The target is acyl carrier protein from Lactococcus lactis subsp. cremoris.

Target sequence: MAVFEKVQDIIVDELGKEKEEVTLETSFEELDADSLDLFQIINDIEDEFDVEVDTEADMKTVADLVKYVENNK

Starting antibody Fv, numbered sequentially along each chain: VH: QVQLQQSGPRLVRPSQTLSLTCAISGDSISSWLALWSWIRQSPSRGLEWLGRTLLGLIRLNEYAVSVKSRITVNPDTSRNQFTLQLNSVTPEDTALYYCARIVRIGGGKLEFYWGQGTLVTVSS VL: QSALTQPASVSGSPGQSITISCTGTSSIFQKSKYFTWYQQHPDKAPKVLLYYVDRRPSGVSSRFSGSKSGNTASLTISGLQAEDQADYHCSSKASPGEQVFGGGTKLTVL

Folding the sequences together gives this model.
Amino acid sequence: MAVFEKVQDIIVDELGKEKEEVTLETSFEELDADSLDLFQIINDIEDEFDVEVDTEADMKTVADLVKYVENNK
Amino acid sequence: QVQLQQSGPRLVRPSQTLSLTCAISGDSISSWLALWSWIRQSPSRGLEWLGRTLLGLIRLNEYAVSVKSRITVNPDTSRNQFTLQLNSVTPEDTALYYCARIVRIGGGKLEFYWGQGTLVTVSS
Amino acid sequence: QSALTQPASVSGSPGQSITISCTGTSSIFQKSKYFTWYQQHPDKAPKVLLYYVDRRPSGVSSRFSGSKSGNTASLTISGLQAEDQADYHCSSKASPGEQVFGGGTKLTVL
Repeated sequence: MAVFEKVQDIIVDELGKEKEEVTLETSFEELDADSLDLFQIINDIEDEFDVEVDTEADMKTVADLVKYVENNK
Repeated sequence: QVQLQQSGPRLVRPSQTLSLTCAISGDSISSWLALWSWIRQSPSRGLEWLGRTLLGLIRLNEYAVSVKSRITVNPDTSRNQFTLQLNSVTPEDTALYYCARIVRIGGGKLEFYWGQGTLVTVSS
Repeated sequence: QSALTQPASVSGSPGQSITISCTGTSSIFQKSKYFTWYQQHPDKAPKVLLYYVDRRPSGVSSRFSGSKSGNTASLTISGLQAEDQADYHCSSKASPGEQVFGGGTKLTVL
């Protein structure tokens, strides 16, 4: 499964959203997640891909996260 | 090695602002994705969550409904500190105040840090 | 007062197993995976025993285990020891952006 599809599945499962609501262009602000949800989404991504997401990374969209994962896995 | 050290006044007068500081040593406040929280404890209400800040991809502040109109919880990266301000205090705000941090430490595991606690009395 | 209900006290003898319950009063807790258990000795900050219902942080004994059925999370302490005498708290996410604690349970080891 491609990195985007796995990231999308994690976000959809955690937030109860539809897949079409989560695209590469989707910003984290648009997700309407609370802080605990976002913390868990990032932790699930870190577990899935065995990566660490740097807090100093300038990531605003799902595409930024996917690119980060692809470059660090 | 990582420790949370709390500081702030122990006595505050009614109607004043309670300000508490939680400094981190052995790590940077901004080095990891983390949840930062303030919790208080009193005999009458037990443990009570007050607010939470997610540092990471975006900054989110969330506050308990009971204090939402009076509270601010903020990181101060330049001082390596995490702060609580609670406005317009009353004797009902007398409690032992804790700061807390949750981080991921690899392998899908979380690590939890709590400050030593600061007992704050609100009284004339 | 809390949206999470715990028994006020439980007791057990060394070597026994005991279970402490934490029951949500609203259907929001039926699907919550954010149940957390804390141990608190006198004059100490709470210590996390379990998070996400049943996960142990590093350094927490496997004698502590967790489960959840519907609105009720459970902490089980097996092989009870004198040092387990403490207060035990549960917490969970309530509404979005809000966290709540149970009223706490005092465990006495006889």

All structures and binding effects described here come from computation, not from measurement.

## Candidate 1: S31T and R104K

Heavy-chain S31T alters a serine that grazes target Thr55, while R104K replaces an arginine that lies against target Asn43 and forms salt bridges with Glu46 and Asp47. Predicted binding is essentially unchanged, so the starting design remains the incumbent, the best so far. Lysine keeps both salt bridges, suggesting that either positive side chain can serve.

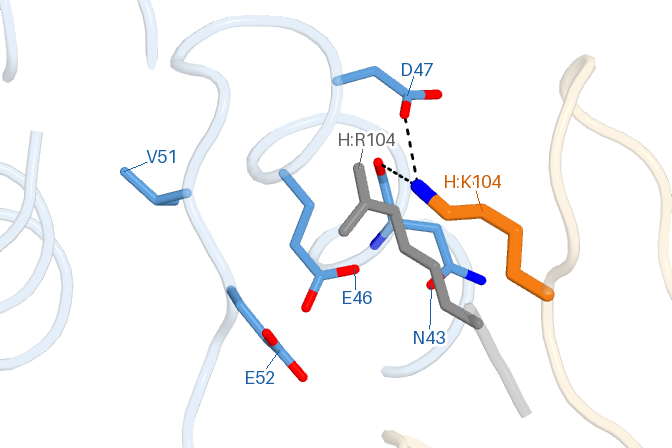
Heavy-chain R104K near target Asn43, Glu46 and Asp47, with the old side chain gray, the new one orange and target residues blue. Each close-up shows one of several predicted models, with close polar atoms joined by dashes; the text goes by what most predictions agree on, which may be fewer bonds.

## Candidate 2: S30G and I102L

Heavy-chain S30G changes a residue whose backbone hydrogen-bonds to target Thr55, and I102L changes one resting on target Phe39. The model finds binding about as likely as before. Both contacts survive, plausibly because a backbone bond needs no side chain and leucine resembles isoleucine.

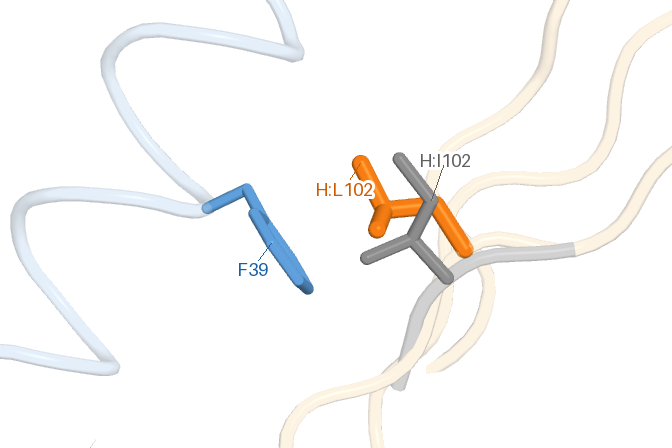
Heavy-chain I102L beside target Phe39.

## Candidate 3: S30T and L35I

Heavy-chain S30T revisits the partner of target Thr55, while L35I reshapes a leucine touching target Ser35 and Phe39. Predicted binding holds steady. The backbone bond persists, isoleucine meets target Leu36 and Phe39, and heavy-chain Arg52 gains a salt bridge to target Asp34, without evident benefit.

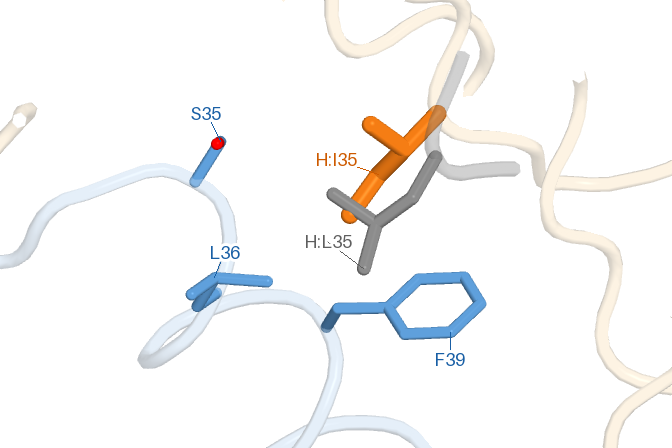
Heavy-chain L35I with target Ser35, Leu36 and Phe39.

## Candidate 4: K33N and K93A

Light-chain K33N and K93A remove two lysines, the first salt-bridged to target Glu14 and the second to target Asp34 and Asp37. The result is a comparable predicted binder. Asparagine finds no lasting partner, and alanine only brushes target Leu36. These bridges may contribute little, as often happens when water competes for charged groups.

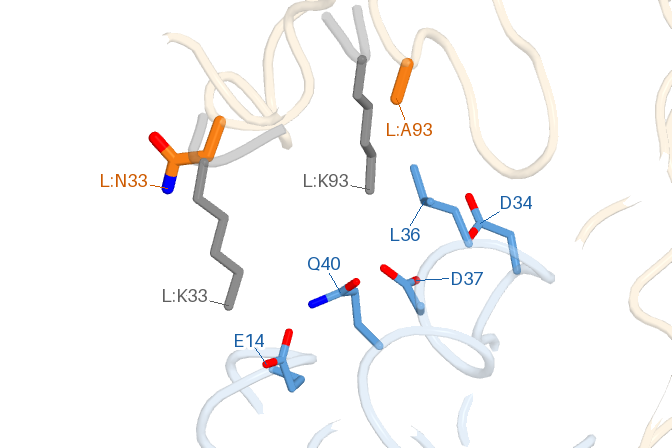
Light-chain K93A and K33N with target Glu14, Asp34, Leu36, Asp37 and Gln40.

## Candidate 5: L33Y and G108T

Heavy-chain L33Y enlarges a residue lying against target Phe39 and Ile42, and G108T replaces a glycine whose backbone bonds to target Asp47. Predicted binding barely moves. Tyrosine keeps the leucine's partners, while threonine loses the bond, which therefore seems dispensable.

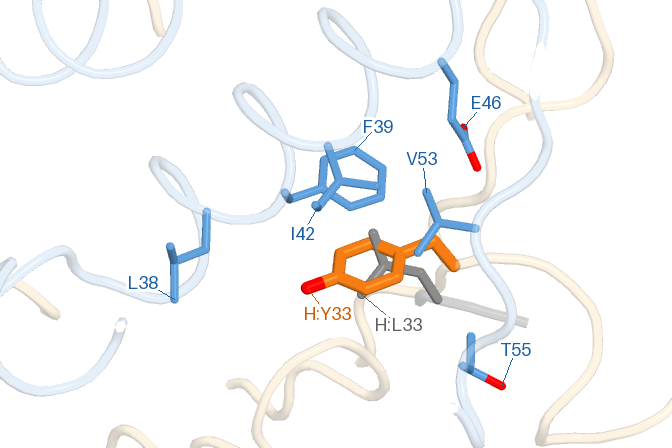
Heavy-chain L33Y near target Phe39, Ile42, Val53 and Thr55.

## Candidate 6: V103I and K33H

Heavy-chain V103I extends a valine that skims target Phe39. Light-chain K33H replaces the lysine contacting target Glu14 and Gln40. By the model, binding is about equally likely. Both new side chains make only glancing contact, again suggesting that the bridge to target Glu14 matters little.

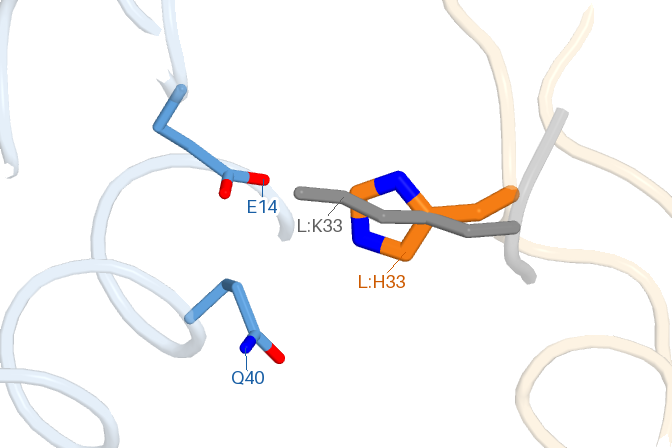
Light-chain K33H beside target Glu14 and Gln40.

## Candidate 7: R52K and L110F

Heavy-chain R52K swaps an arginine hydrogen-bonded to target Ser35, and L110F swaps a leucine touching target Phe39. The prediction is roughly a tie. Lysine loses the bond, while phenylalanine reaches both target Phe39 and Asn43. The effects may cancel, or both may be small.

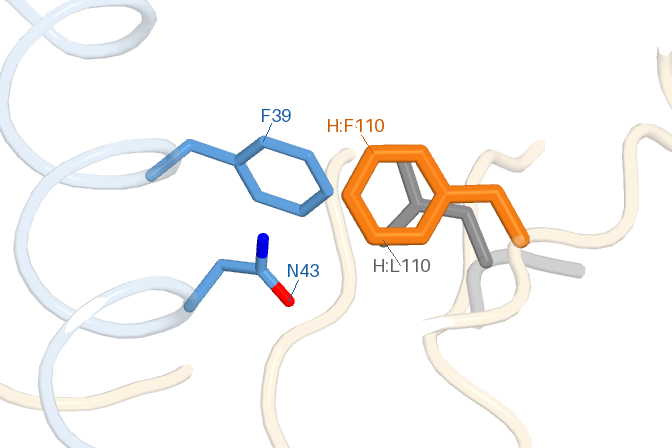
Heavy-chain L110F with target Phe39 and Asn43.

## Candidate 8: S30Q and K33N

Heavy-chain S30Q and light-chain K33N alter the partners of target Thr55 and Glu14, respectively. Predicted binding stays level, and the starting design is still the incumbent. Glutamine gives up the backbone bond and merely grazes target Glu56, while asparagine makes no stable contact. Neither original interaction appears essential.

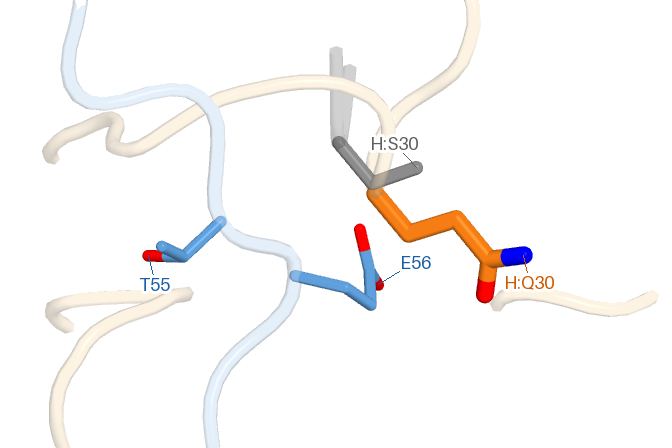
Heavy-chain S30Q near target Thr55 and Glu56.

## Candidate 9: L33P and I102M

Heavy-chain L33P and I102M replace two residues that touch target Phe39, with the leucine also reaching Ile42. The pair is predicted to boost binding and gives a new incumbent. Proline sits against target Ile42, Val53 and Thr55, while methionine stays on Phe39. Proline's ring restricts the backbone and may settle the loop against this largely nonpolar patch, although its effect cannot be separated from methionine's.

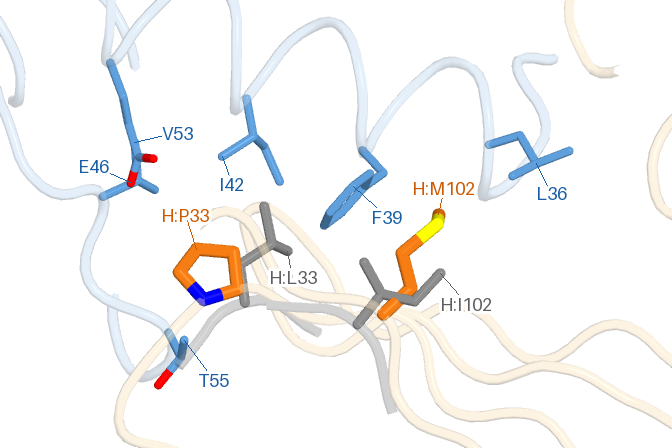
Heavy-chain L33P and I102M with target Phe39, Ile42, Val53 and Thr55.

## Candidate 10: L35R and L110V

Heavy-chain L35R puts a charge where leucine now contacts target Ser35, Leu36 and Phe39, and L110V shortens another neighbor of Phe39. This is a far poorer predicted binder, and both substitutions are dropped. The model cannot place it reliably, so its contacts are unknown. A long, charged arginine probably fits badly among nonpolar groups, though valine may also cost packing.

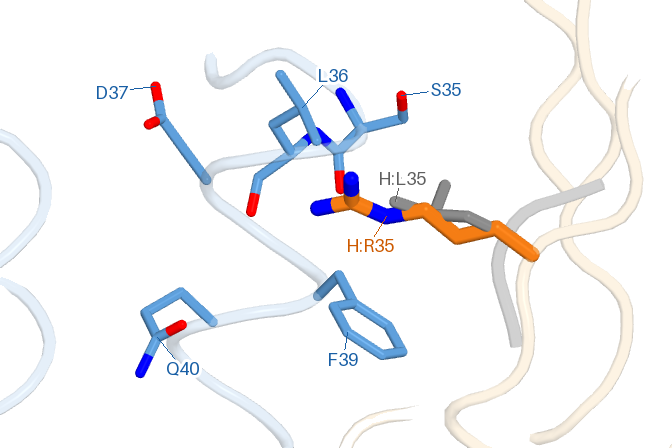
Heavy-chain L35R, laid onto the incumbent's pose, near target Ser35, Leu36 and Phe39.

## Candidate 11: W32G and L35I

Heavy-chain W32G removes a tryptophan resting on target Glu52, while L35I again changes the leucine against target Ser35, Leu36 and Phe39. This candidate is more likely to bind, by the model, and becomes the incumbent. Isoleucine keeps all three partners, glycine brushes target Thr55, and heavy-chain Ser30 gains a hydrogen bond to target Glu56. Losing the bulky ring may let the loop adjust. L35I brought no evident gain in candidate 3, but its neighbors differed, so the credit remains uncertain.

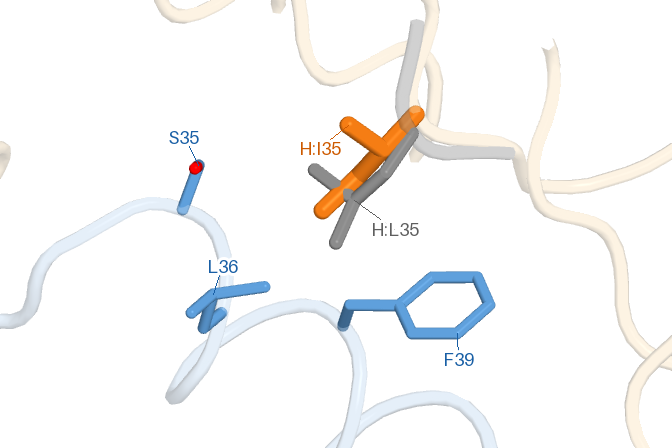
Heavy-chain L35I among target Ser35, Leu36 and Phe39.

## Candidate 12: P33I and Q99F

Heavy-chain P33I replaces the proline against target Ile42, Val53 and Thr55, and light-chain Q99F replaces a glutamine that hardly reaches target Leu36. Together they are predicted to diminish binding, and neither is kept. Phenylalanine leans on target Leu36, isoleucine contacts target Phe39 and Val53, and the bond to target Glu56 disappears. This fits a loop-shaping role for proline, although phenylalanine could share the blame.

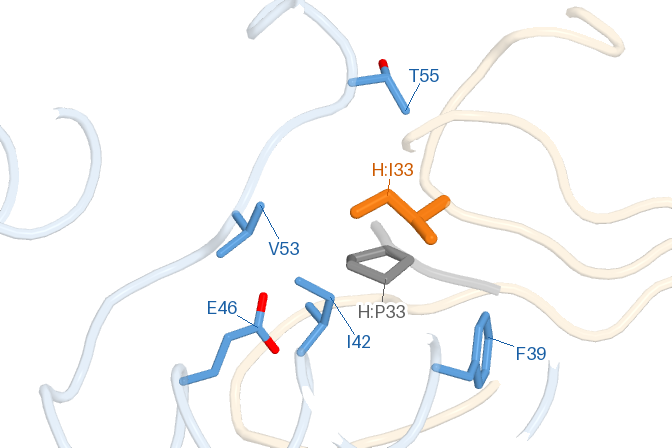
Heavy-chain P33I with target Phe39, Ile42, Val53 and Thr55.

## Candidate 13: I35H and G107H

Heavy-chain I35H changes the isoleucine against target Ser35, Leu36 and Phe39, while G107H changes a glycine with no regular partner. The model makes this candidate less likely to bind, so the incumbent stands. Heavy-chain His35 keeps those neighbors and adds hydrogen bonds to target Ser35, and heavy-chain His107 grazes target Asp47. The new bonds may not repay the cost of burying a polar ring, and contacts elsewhere, including the bond to target Glu56, are lost.

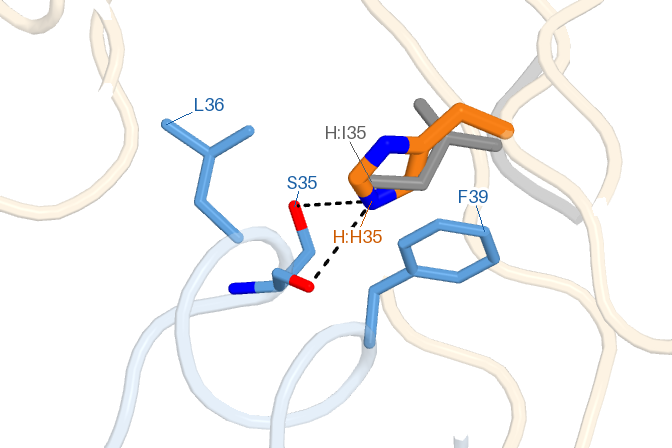
Heavy-chain I35H beside target Ser35, Leu36 and Phe39.

## Candidate 14: R52K and L54Q

Heavy-chain R52K replaces an arginine now engaging target Asp34, Ser35 and Leu36, and L54Q replaces a leucine against target Ser35, Leu38 and Phe39. A poorer predicted binder results and is set aside. Lysine only rests on target Ser35, losing the Asp34 salt bridge, and glutamine loses target Phe39. Since candidate 7 tolerated R52K, the polar glutamine is a likely cause, but the arginine had no salt bridge to lose then.

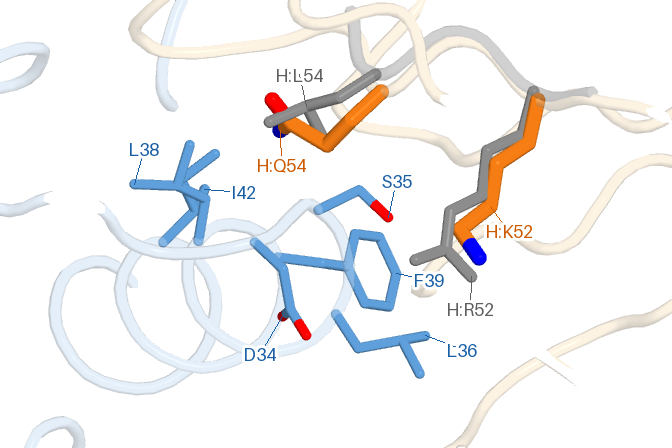
Heavy-chain L54Q and R52K with target Asp34, Ser35, Leu36, Leu38 and Phe39.

## Candidate 15: A34L and V103Y

Heavy-chain A34L and V103Y enlarge two residues that skim target Phe39. Predicted binding is much the same, and neither is carried forward. Tyrosine stays marginal, while leucine picks up target Thr55 as heavy-chain Pro33 trades that contact for target Phe39. The extra bulk seems mainly to redistribute packing.

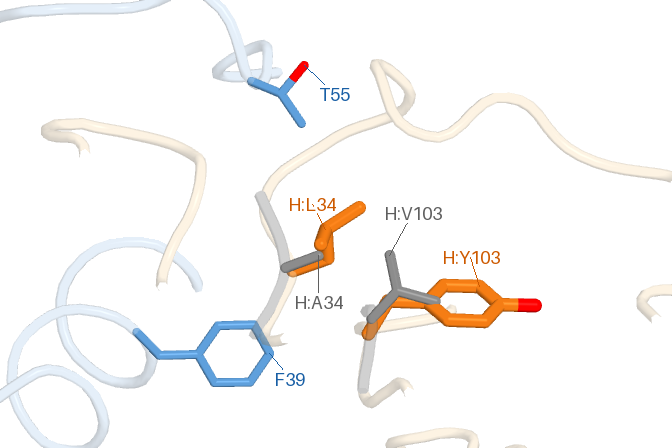
Heavy-chain A34L and V103Y near target Phe39 and Thr55.

## Candidate 16: L60N and R104Y

Heavy-chain L60N replaces a leucine against target Asp34 and Ser35. R104Y replaces the heavy-chain arginine that touches target Asn43 and salt-bridges Glu46 and Asp47. The pair is predicted to boost binding and is kept. Asparagine hydrogen-bonds to target Ser35 and touches Leu38. Tyrosine lies against target Phe39, Asn43 and Asp47, hydrogen-bonding to the last. Broader packing may outweigh the lost bridges, and asparagine may better suit its polar neighbor, but neither substitution is tested alone.

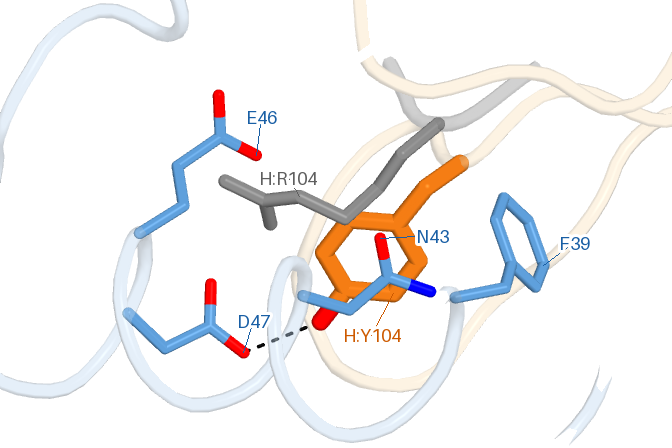
Heavy-chain R104Y with target Phe39, Asn43, Glu46 and Asp47.

## The resulting design

Candidate 16 is the best overall and a far better predicted binder than the start, with a confidently modelled interface. It carries heavy-chain W32G, L33P, L35I, L60N, I102M and R104Y.

Final sequence: VH: QVQLQQSGPRLVRPSQTLSLTCAISGDSISSGPAIWSWIRQSPSRGLEWLGRTLLGLIRNNEYAVSVKSRITVNPDTSRNQFTLQLNSVTPEDTALYYCARMVYIGGGKLEFYWGQGTLVTVSS VL: QSALTQPASVSGSPGQSITISCTGTSSIFQKSKYFTWYQQHPDKAPKVLLYYVDRRPSGVSSRFSGSKSGNTASLTISGLQAEDQADYHCSSKASPGEQVFGGGTKLTVL

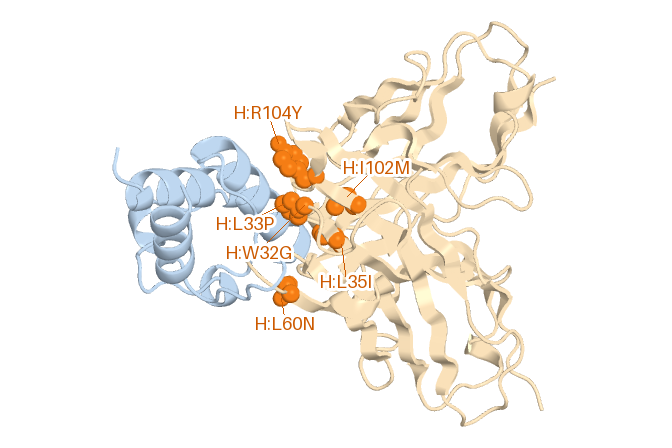
The final complex, with the target pale blue, the binder pale orange and side chains that differ from the start as orange spheres.

## What this target favors

The predictions favor nonpolar cover over target Phe39 and nearby Leu36, Leu38 and Ile42. Heavy-chain Pro33, Ile35, Leu54, Ile58, Met102, Tyr104 and Leu110 supply it. With the caution that substitutions come in pairs, the preferred heavy-chain pattern is glycine and proline at 32 and 33, aliphatic side chains at 35 and 54, methionine at 102, and a hydrogen-bonding aromatic at 104. Beside this patch, polar heavy-chain Arg52, Asn60 and Glu62 meet target Asp34 and Ser35.

The predictions argue against charged or polar residues at heavy-chain 35, glutamine at 54, and replacing the proline at 33. They give little weight to the light-chain salt bridges, and do not favor adding hydrogen bonds at the expense of a nonpolar center.